# A minibinder against pyruvate synthase subunit PorC

The target was PorC, a subunit of pyruvate synthase from Bacillota, and the sequence used may represent a single domain.

Target sequence: MMDKVLLAGFGGQGVMFIGKILAYSGMLGSREICWIPSYGPEMRGGTANCSVIIADEEIHSPVIELADAGIVLNQPSYEKFLPRIKPGGVLVVNSSIIDLGAGRQDIEIIPVPASDIANQIGNPSLANMVCLGALLDKLTLLDMASVEKALDAVVGKKKPELYGLNVTAIKRGMGN

Starting binder sequence: QRIDWRVTSRPVGPGRVPAFVLERDGRVVLISTYLYPDTPEDRARVARRRAELQALAARGELDRAADLMLQ

Predicted complex (target, then binder):
């Protein structure tokens, strides 16, 4: 089995952090991981994006033609990456700031008011984690326990209050 | 028995995408792709990163090796 995940937004929206958490979660669950960062367009005012492949089998190629699932955090990323989701795939959309338009009828679009929820928690930087929560049960090879372990490894030792906020944000997205 | 951790840098897949590859006892754990211009400066950066990753893996500091690969 294999989850091909595409993540996009502006650089300040924590896109790379979502990818890092997914990658760590997979490694802690004994998965094979491919991490595919992209920085160039971000630095010129474009979208920031990355991809993660999570597999329980050998990954033969780091190239993703069409993703199984994705998260888009802003309007330009939604417009650019909506076509990159496979038919029958899933796209989580930060609906607080994204107009879905016509969308696509051949995928599951999950609108999440992630920026509004992050503001309710009291930390606007948490919109990325709210979106991750909405995606998590659509992935075949990860669960919340693995994500919590990954967050602890990345954040919990240095910033235990931030660990708790990230977990809260993910749970709000899951419910949600 | 001692766990054999190894880090290499090599092209992966039919597109020959440059990557660092972390292995445990011959099994791939993490593939981290990179896109740098092929200049002397960037080639030196890749070589330094590979050496640092190999040293971390040899010492068993795998959380640190993985963290560096995910940057």
């Amino acid at each position: 089995m294999m989850d091909k995940v595409l993540l996009a937004g502006f650089g300040g929206q924590g896109v790379m952090f979502i990818g890092k958490i997914l990658a760590y979660s997979g490694m802690l669950g004994s998965r094979e991981i491919c991490w595919i960062p992209s920085y160039g367009p971000e630095m010129r005012g474009g979208t920031a994006n990355c991809s993660v492949i999570i597999a329980d089998e050998e990954i033969h190629s780091p190239v993703i033609e069409l993703a199984d699932a994705g998260i888009v955090l802003n309007q330009p990323s939604y417009e650019k990456f909506l076509p990159r989701i496979k038919p029958g795939g899933v796209l989580v959309v930060n609906s607080s700031i994204i107009d879905l338009g016509a969308g696509r009828q051949d995928i599951e679009i999950i609108p999440v008011p992630a920026s509004d929820i992050a503001n309710q928690i009291g930390n606007p930087s948490l919109a990325n984690m709210v979106c991750l929560g909405a995606l998590l049960d659509k992935l075949t090879l990860l669960d919340m326990a693995s994500v919590e372990k990954a967050l602890d490894a990345v954040v919990g030792k240095k910033k235990p209050e931030l660990y708790g906020l990230n977990v809260t944000a993910i749970k709000r997205g899951m419910g949600n | 028995q001692r766990i054999d951790w190894r880090v290499t840098s090599r092209p992966v897949g039919p597109g020959r995408v440059p990557a660092f590859v972390l292995e445990r006892d011959g099994r791939v754990v993490l593939i981290s792709t990179y896109l740098y211009p092929d200049t002397p400066e960037d080639r030196a950066r890749v070589a330094r990163r590979r050496a640092e990753l190999q040293a971390l893996a040899a010492r068993g500091e795998l959380d640190r090796a993985a963290d560096l690969m995910l940057q």

The site comprised a helical face (Lys20, Ala23, Tyr24, Met27), an exposed strand (Glu32 to Pro37) and nearby loops, including His60 to Val63. The 71-residue binder paired its strand 3 with the target strand, laid helix 2 against the helical face, and touched target Pro62 with Val12, Val17 and Thr33. All structures and binding effects were computed, not measured, and may be mistaken.

Each design was made from, and compared with, the best one so far, called the working design. Mutations always refer to the binder.

## The pairing strand and binder loops

V28I enlarged a strand 3 valine that rested against target Glu32. Predicted binding was weaker. Ile28 kept that contact, but the salt bridge from binder Asp67 to target Lys20 disappeared. The added methyl group may have fitted poorly, though the link to that distant loss was unclear.

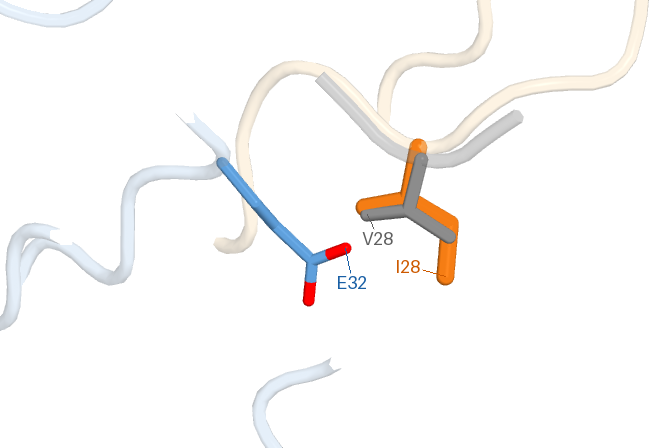
V28I beside target Glu32, with the old side chain gray, the new one orange and target residues blue. Throughout, dashed lines are the polar contacts of just the one model drawn; a bond that most other predictions lack is treated as absent in the text.

I31K placed a charge in strand 3, where Ile31 made backbone hydrogen bonds with target Ile33 and Trp35 and packed against Cys34. The design underperformed badly in silico. Lys31 retained these contacts and added a salt bridge to target Glu32 and a hydrogen bond to the Ile59 backbone, while binder Pro14 reached target Ser61. These gains probably could not repay the cost of partly burying a charge and losing a β-branched residue well suited to strands.

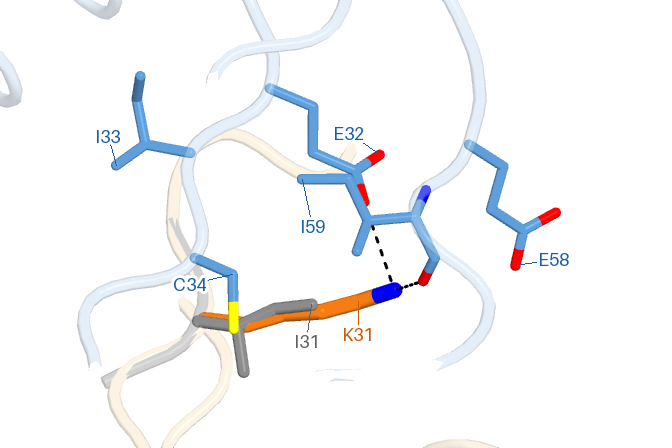
I31K with target Glu32, Ile33, Cys34, Glu58 and Ile59.

D4N neutralized a loop aspartate that had no stable contact with the target. The ranking was essentially unchanged, and the mutation was not kept. Asn4 also stayed clear of the target, suggesting that this charge mattered little.

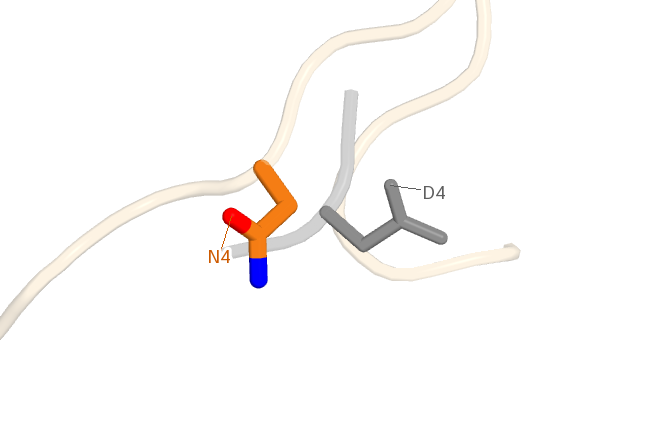
D4N, with no target residue near enough to show.

G13I added a side chain to a loop glycine that grazed target His60, Ser61 and Pro62. The modelled interface deteriorated sharply. Ile13 packed against target Pro62, and binder Tyr34 and Leu35 met target Pro37 and Ile36, respectively. However, binder Val17 lost Pro62, and Thr33 lost its side-chain hydrogen bond to the target Trp35 backbone. The loop may have depended on glycine's small size or backbone freedom.

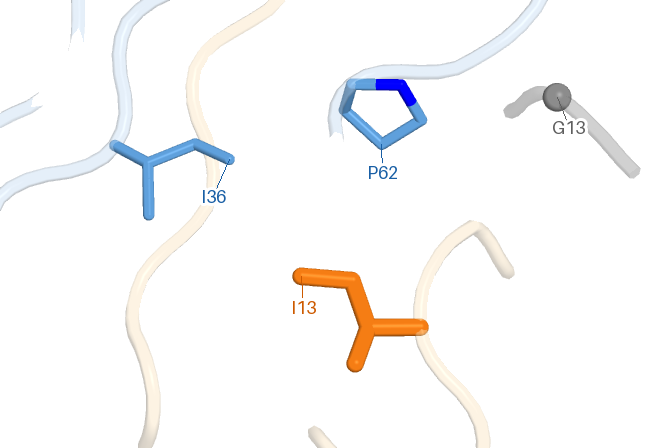
G13I near target Ile36 and Pro62, with the old binder laid onto the new pose.

## Helix 2 and the loop after strand 1

D63E lengthened a helix 2 residue whose backbone formed a hydrogen bond with target Tyr24. Predicted binding held level, and Asp63 was retained. Glu63 made the same bond, as expected for a contact that did not use the binder's side chain.

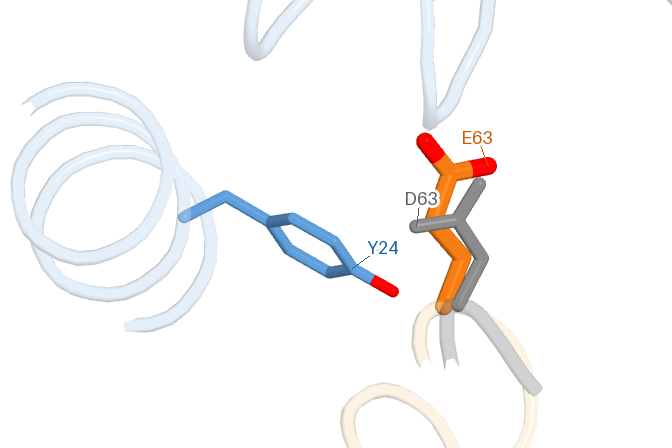
D63E beside target Tyr24.

G13L replaced the glycine skimming target His60 to Pro62 with leucine. This was expected to reduce affinity greatly. Leu13 found no lasting contact. Since leucine, unlike isoleucine, is not β-branched, the shared problem was probably bulk or the loss of a backbone conformation available to glycine.

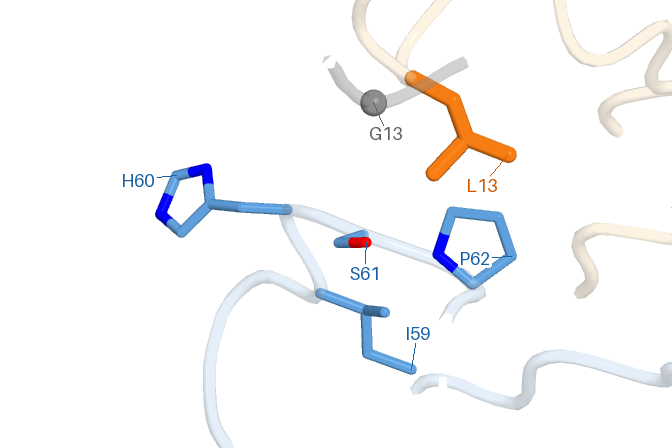
G13L with target Ile59, His60, Ser61 and Pro62.

L70V shortened the helix 2 leucine nestled among target Lys20, Ala23, Tyr24 and Trp35. The design ranked far worse, and no reliable binding pose emerged. Valine likely lacked the reach to fill this largely hydrophobic pocket, and it is also less favorable in helices.

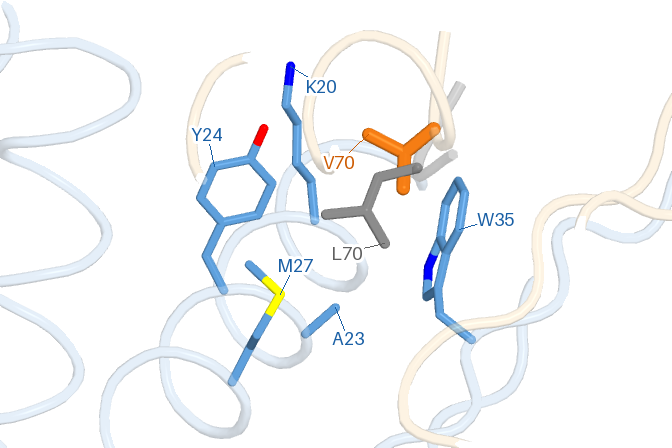
L70V among target Lys20, Ala23, Tyr24, Met27 and Trp35.

A66E introduced an acid on the same helix, where alanine lightly touched target Tyr24 and Met27. Predicted binding was much weaker, and the binder could not be placed with confidence. A larger, charged side chain plausibly prevented the helix from settling against these aromatic and hydrophobic residues.

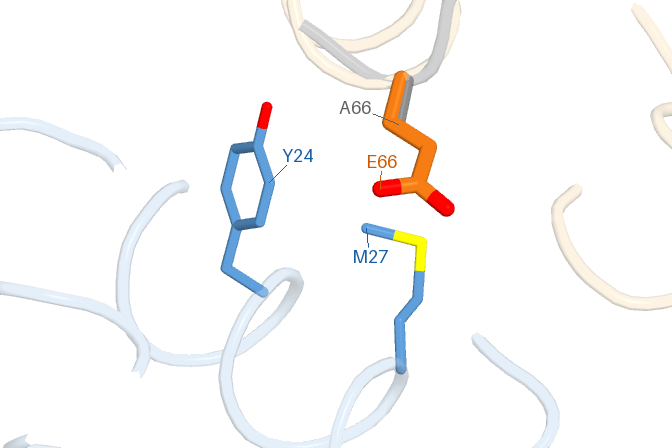
A66E near target Tyr24 and Met27, with the variant laid onto the earlier pose.

G15E replaced a loop glycine that made no consistent target contact. The variant outperformed the starting binder in silico and became the working design. Glu15 formed a hydrogen bond with target Ser61 and packed against Val63, while binder Ala66 settled onto target Tyr24. Glutamate seemed to suit this edge of the site, offering a polar tip for serine and a short nonpolar stem for valine.

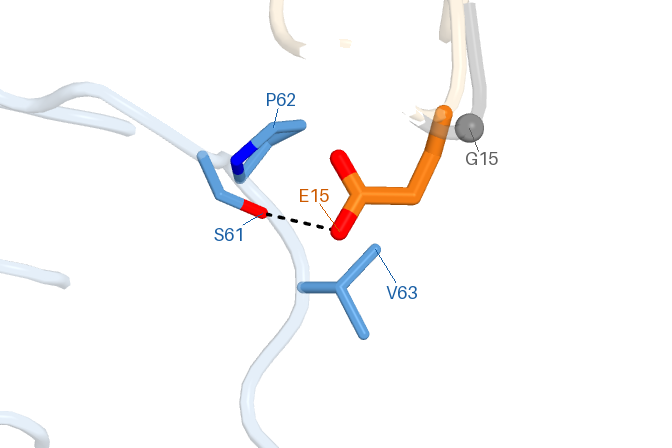
G15E with target Ser61, Pro62 and Val63.

D67E extended the helix 2 aspartate that formed a salt bridge with target Lys20 and, through its backbone, a hydrogen bond with Tyr24. The modelled interface improved, and the mutation joined G15E in the working design. Glu67 kept the salt bridge but not the Tyr24 bond. Binder Thr33 gained a backbone hydrogen bond to target Tyr39 and lost its side-chain bond to Trp35. Glutamate's longer reach and greater helix propensity may have made the pairing with lysine easier.

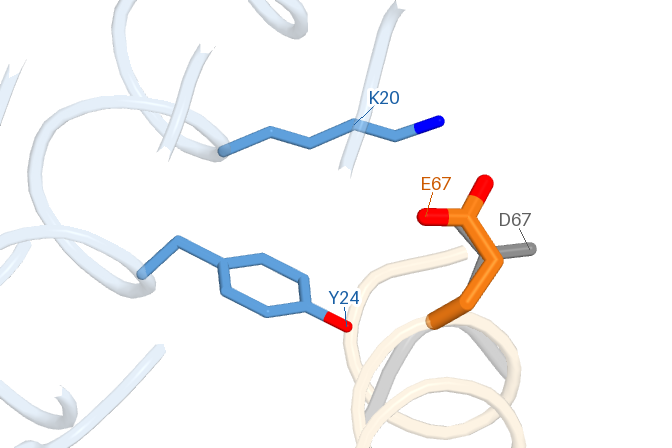
D67E with target Lys20 and Tyr24.

## The binder strands and helix 1

V28S put a small polar residue in place of the valine lying against target Glu32. The design ranked much worse. Ser28 lost steady contact, the pose shifted, and binder Ala66 and Leu70 lost their packing against target Tyr24 and Lys20, respectively. Valine's shape apparently helped to seat the strand and, with it, the rest of the binder.

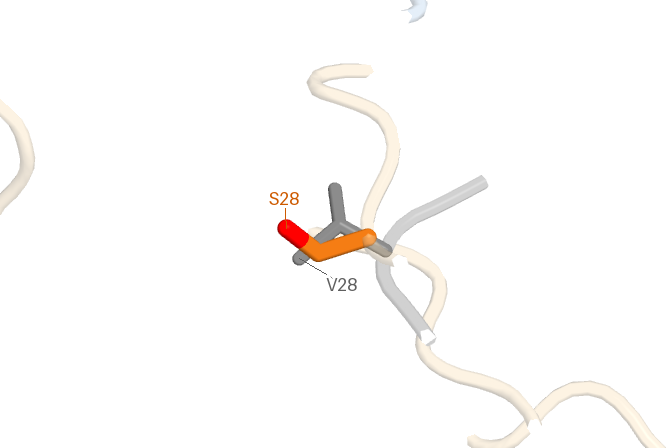
V28S, with the old binder laid onto the new pose and no target residue near enough to show.

E41A removed a charge from helix 1, at a position without stable target contacts. Predicted binding weakened. Ala41 was likewise out of contact, yet binder Thr33 and Leu35 lost their interactions with target Tyr39, and Ala66 lost Tyr24, although Thr33 regained its side-chain bond to Trp35. The contacts did not reveal why this remote position mattered.

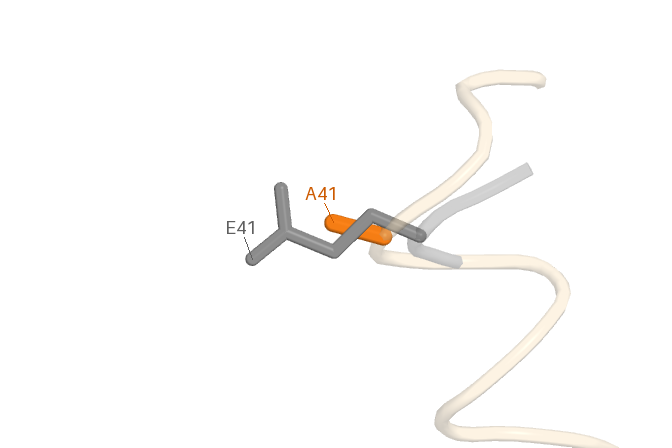
E41A, with no target residue near enough to show.

V28F substituted an aromatic ring for the valine next to target Glu32. In silico the variant underperformed by a wide margin, yielding no dependable pose. The ring was probably too large for a position that seemed closely matched to valine.

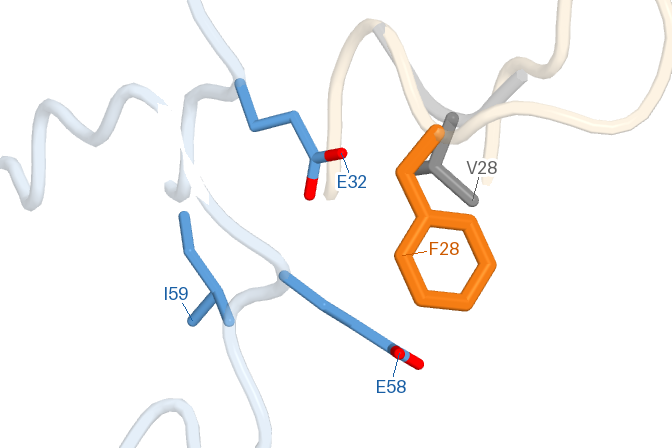
V28F with target Glu32, Glu58 and Ile59.

V12I added a methyl group to the strand 1 valine touching target Pro62. The design ranked about level and was not adopted. Ile12 still packed against the proline, although binder Thr33 lost its bond to target Tyr39 and Leu70 its contact with Lys20. Either branched hydrophobic residue appeared adequate here.

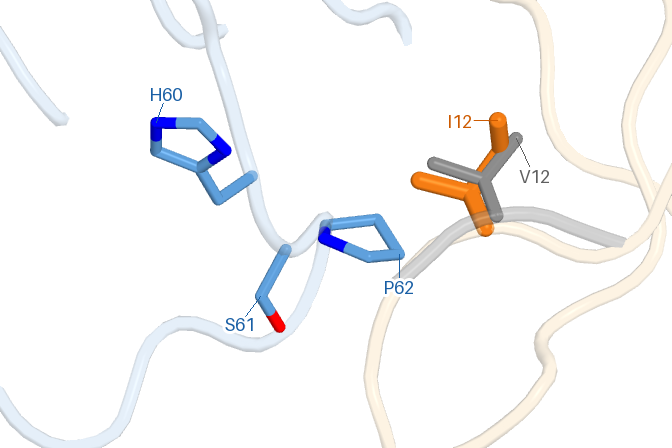
V12I with target His60, Ser61 and Pro62.

T33W enlarged a strand 3 threonine that made backbone hydrogen bonds with target Trp35 and Tyr39 and packed against Pro62. A large loss of affinity was predicted, and the pose became uncertain. The indole likely could not fit between the target's strand and Pro62 without disturbing the pairing.

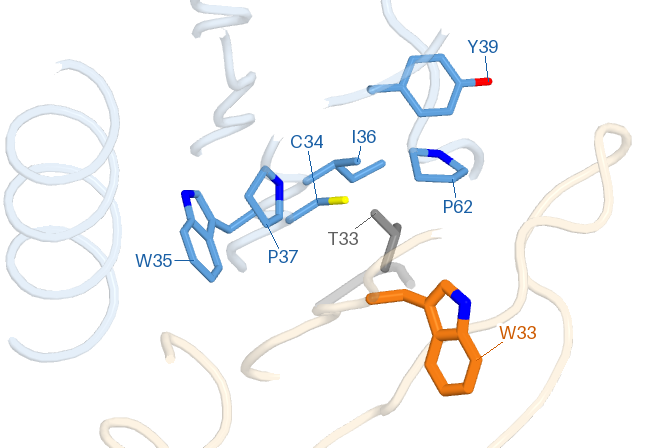
T33W with target Cys34 to Pro37, Tyr39 and Pro62.

## Around the paired strands

E15Q+L35V+M69F altered the loop glutamate contacting target Ser61 and Val63, a loop leucine packed against target Tyr39, and a helix 2 methionine that brushed target Trp35. The combination ranked far worse and gave no trustworthy pose. Loss of charge, shorter reach or crowding could each have contributed, but no mutation was tested alone.

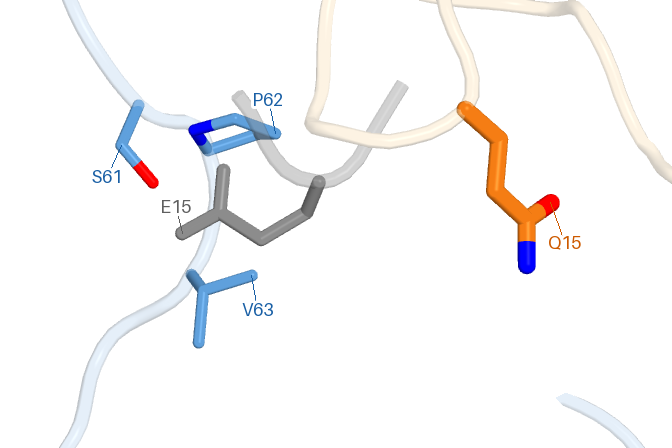
E15Q from the combined variant, laid onto the earlier pose, with target Ser61, Pro62 and Val63.

W5Y+L35P+L62F changed the leucine against target Tyr39, along with Trp5 in strand 1 and Leu62 in helix 2, neither of which steadily touched the target. Together they were expected to enhance affinity, and all entered the working design. Tyr5 remained out of contact, Pro35 kept the packing against Tyr39, Phe62 reached target Met27, and binder Ser32 regained contact with target Trp35. Aromatic packing against methionine and a loop stiffened by proline were both plausible benefits, but their contributions could not be separated.

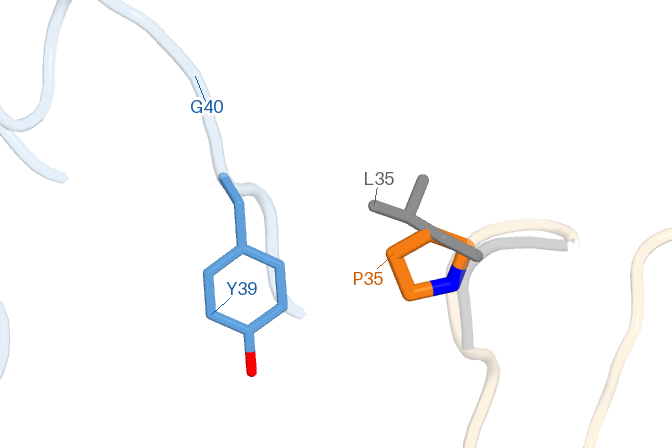
L35P from the combined variant, with target Tyr39 and Gly40.

V28L exchanged the valine on target Glu32 for leucine. The modelled interface deteriorated, and valine was retained. Leu28 still touched Glu32, and binder Asp63 gained packing against target Tyr24, so the contacts did not explain the decline. Taken with the other substitutions here, it suggested a preference for valine's compact, β-branched shape.

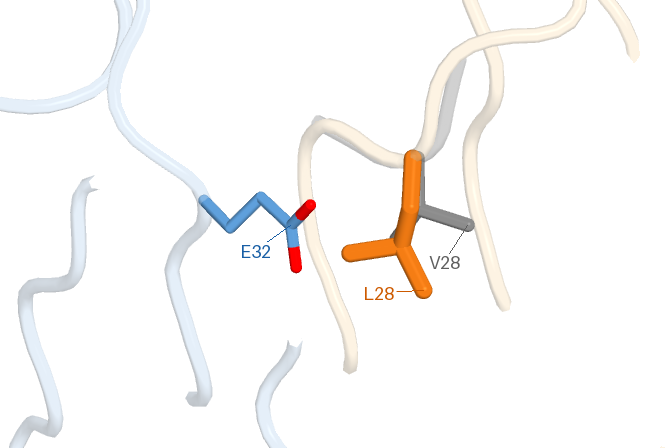
V28L beside target Glu32.

## What the target wants from a binder

The best design carried W5Y+G15E+L35P+L62F+D67E. It ranked far better than the starting binder, and its interface was predicted with confidence.

Final binder sequence: QRIDYRVTSRPVGPERVPAFVLERDGRVVLISTYPYPDTPEDRARVARRRAELQALAARGEFDRAAELMLQ

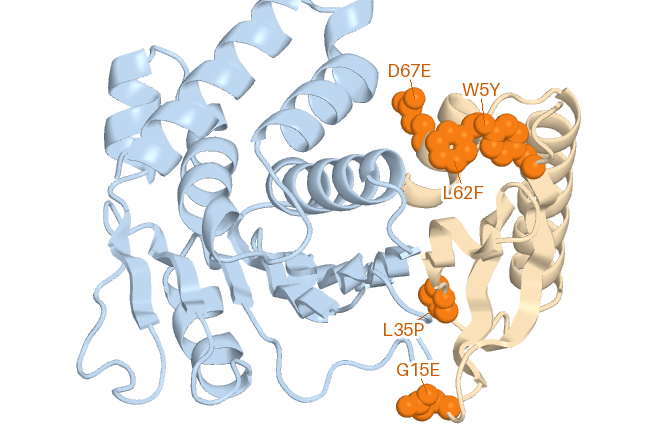
The final complex, with the target pale blue, the binder pale orange and the mutated side chains as orange spheres.

The predictions favored a binder strand whose residues 29, 31 and 33 paired through the backbone with target Ile33 and Trp35. Its preferred side chains were β-branched: Val28 against target Glu32, Ile31 against Cys34 and the compact Thr33 against Pro62. Binder Val29 and Leu30 covered target Met27.

On the target's helical face, the models favored binder Leu70 in the pocket formed by Lys20, Ala23, Tyr24 and Trp35, a small Ala66 against Tyr24 and Met27, and Glu67 paired with Lys20. Along the target's Ser61 to Val63 loop, they favored Glu15 and Gly13, with valine or isoleucine at binder position 12. Binder Phe62 on target Met27 and Pro35 on target Tyr39 were supported only as a set with Tyr5.

The predictions argued against larger or smaller replacements for Val28, bulk at binder positions 13 and 33, lysine at 31, glutamate at 66, shortening Leu70 and replacing the remote Glu41 with alanine. Added contacts did not by themselves improve predicted binding, and fit to the site appeared to matter more.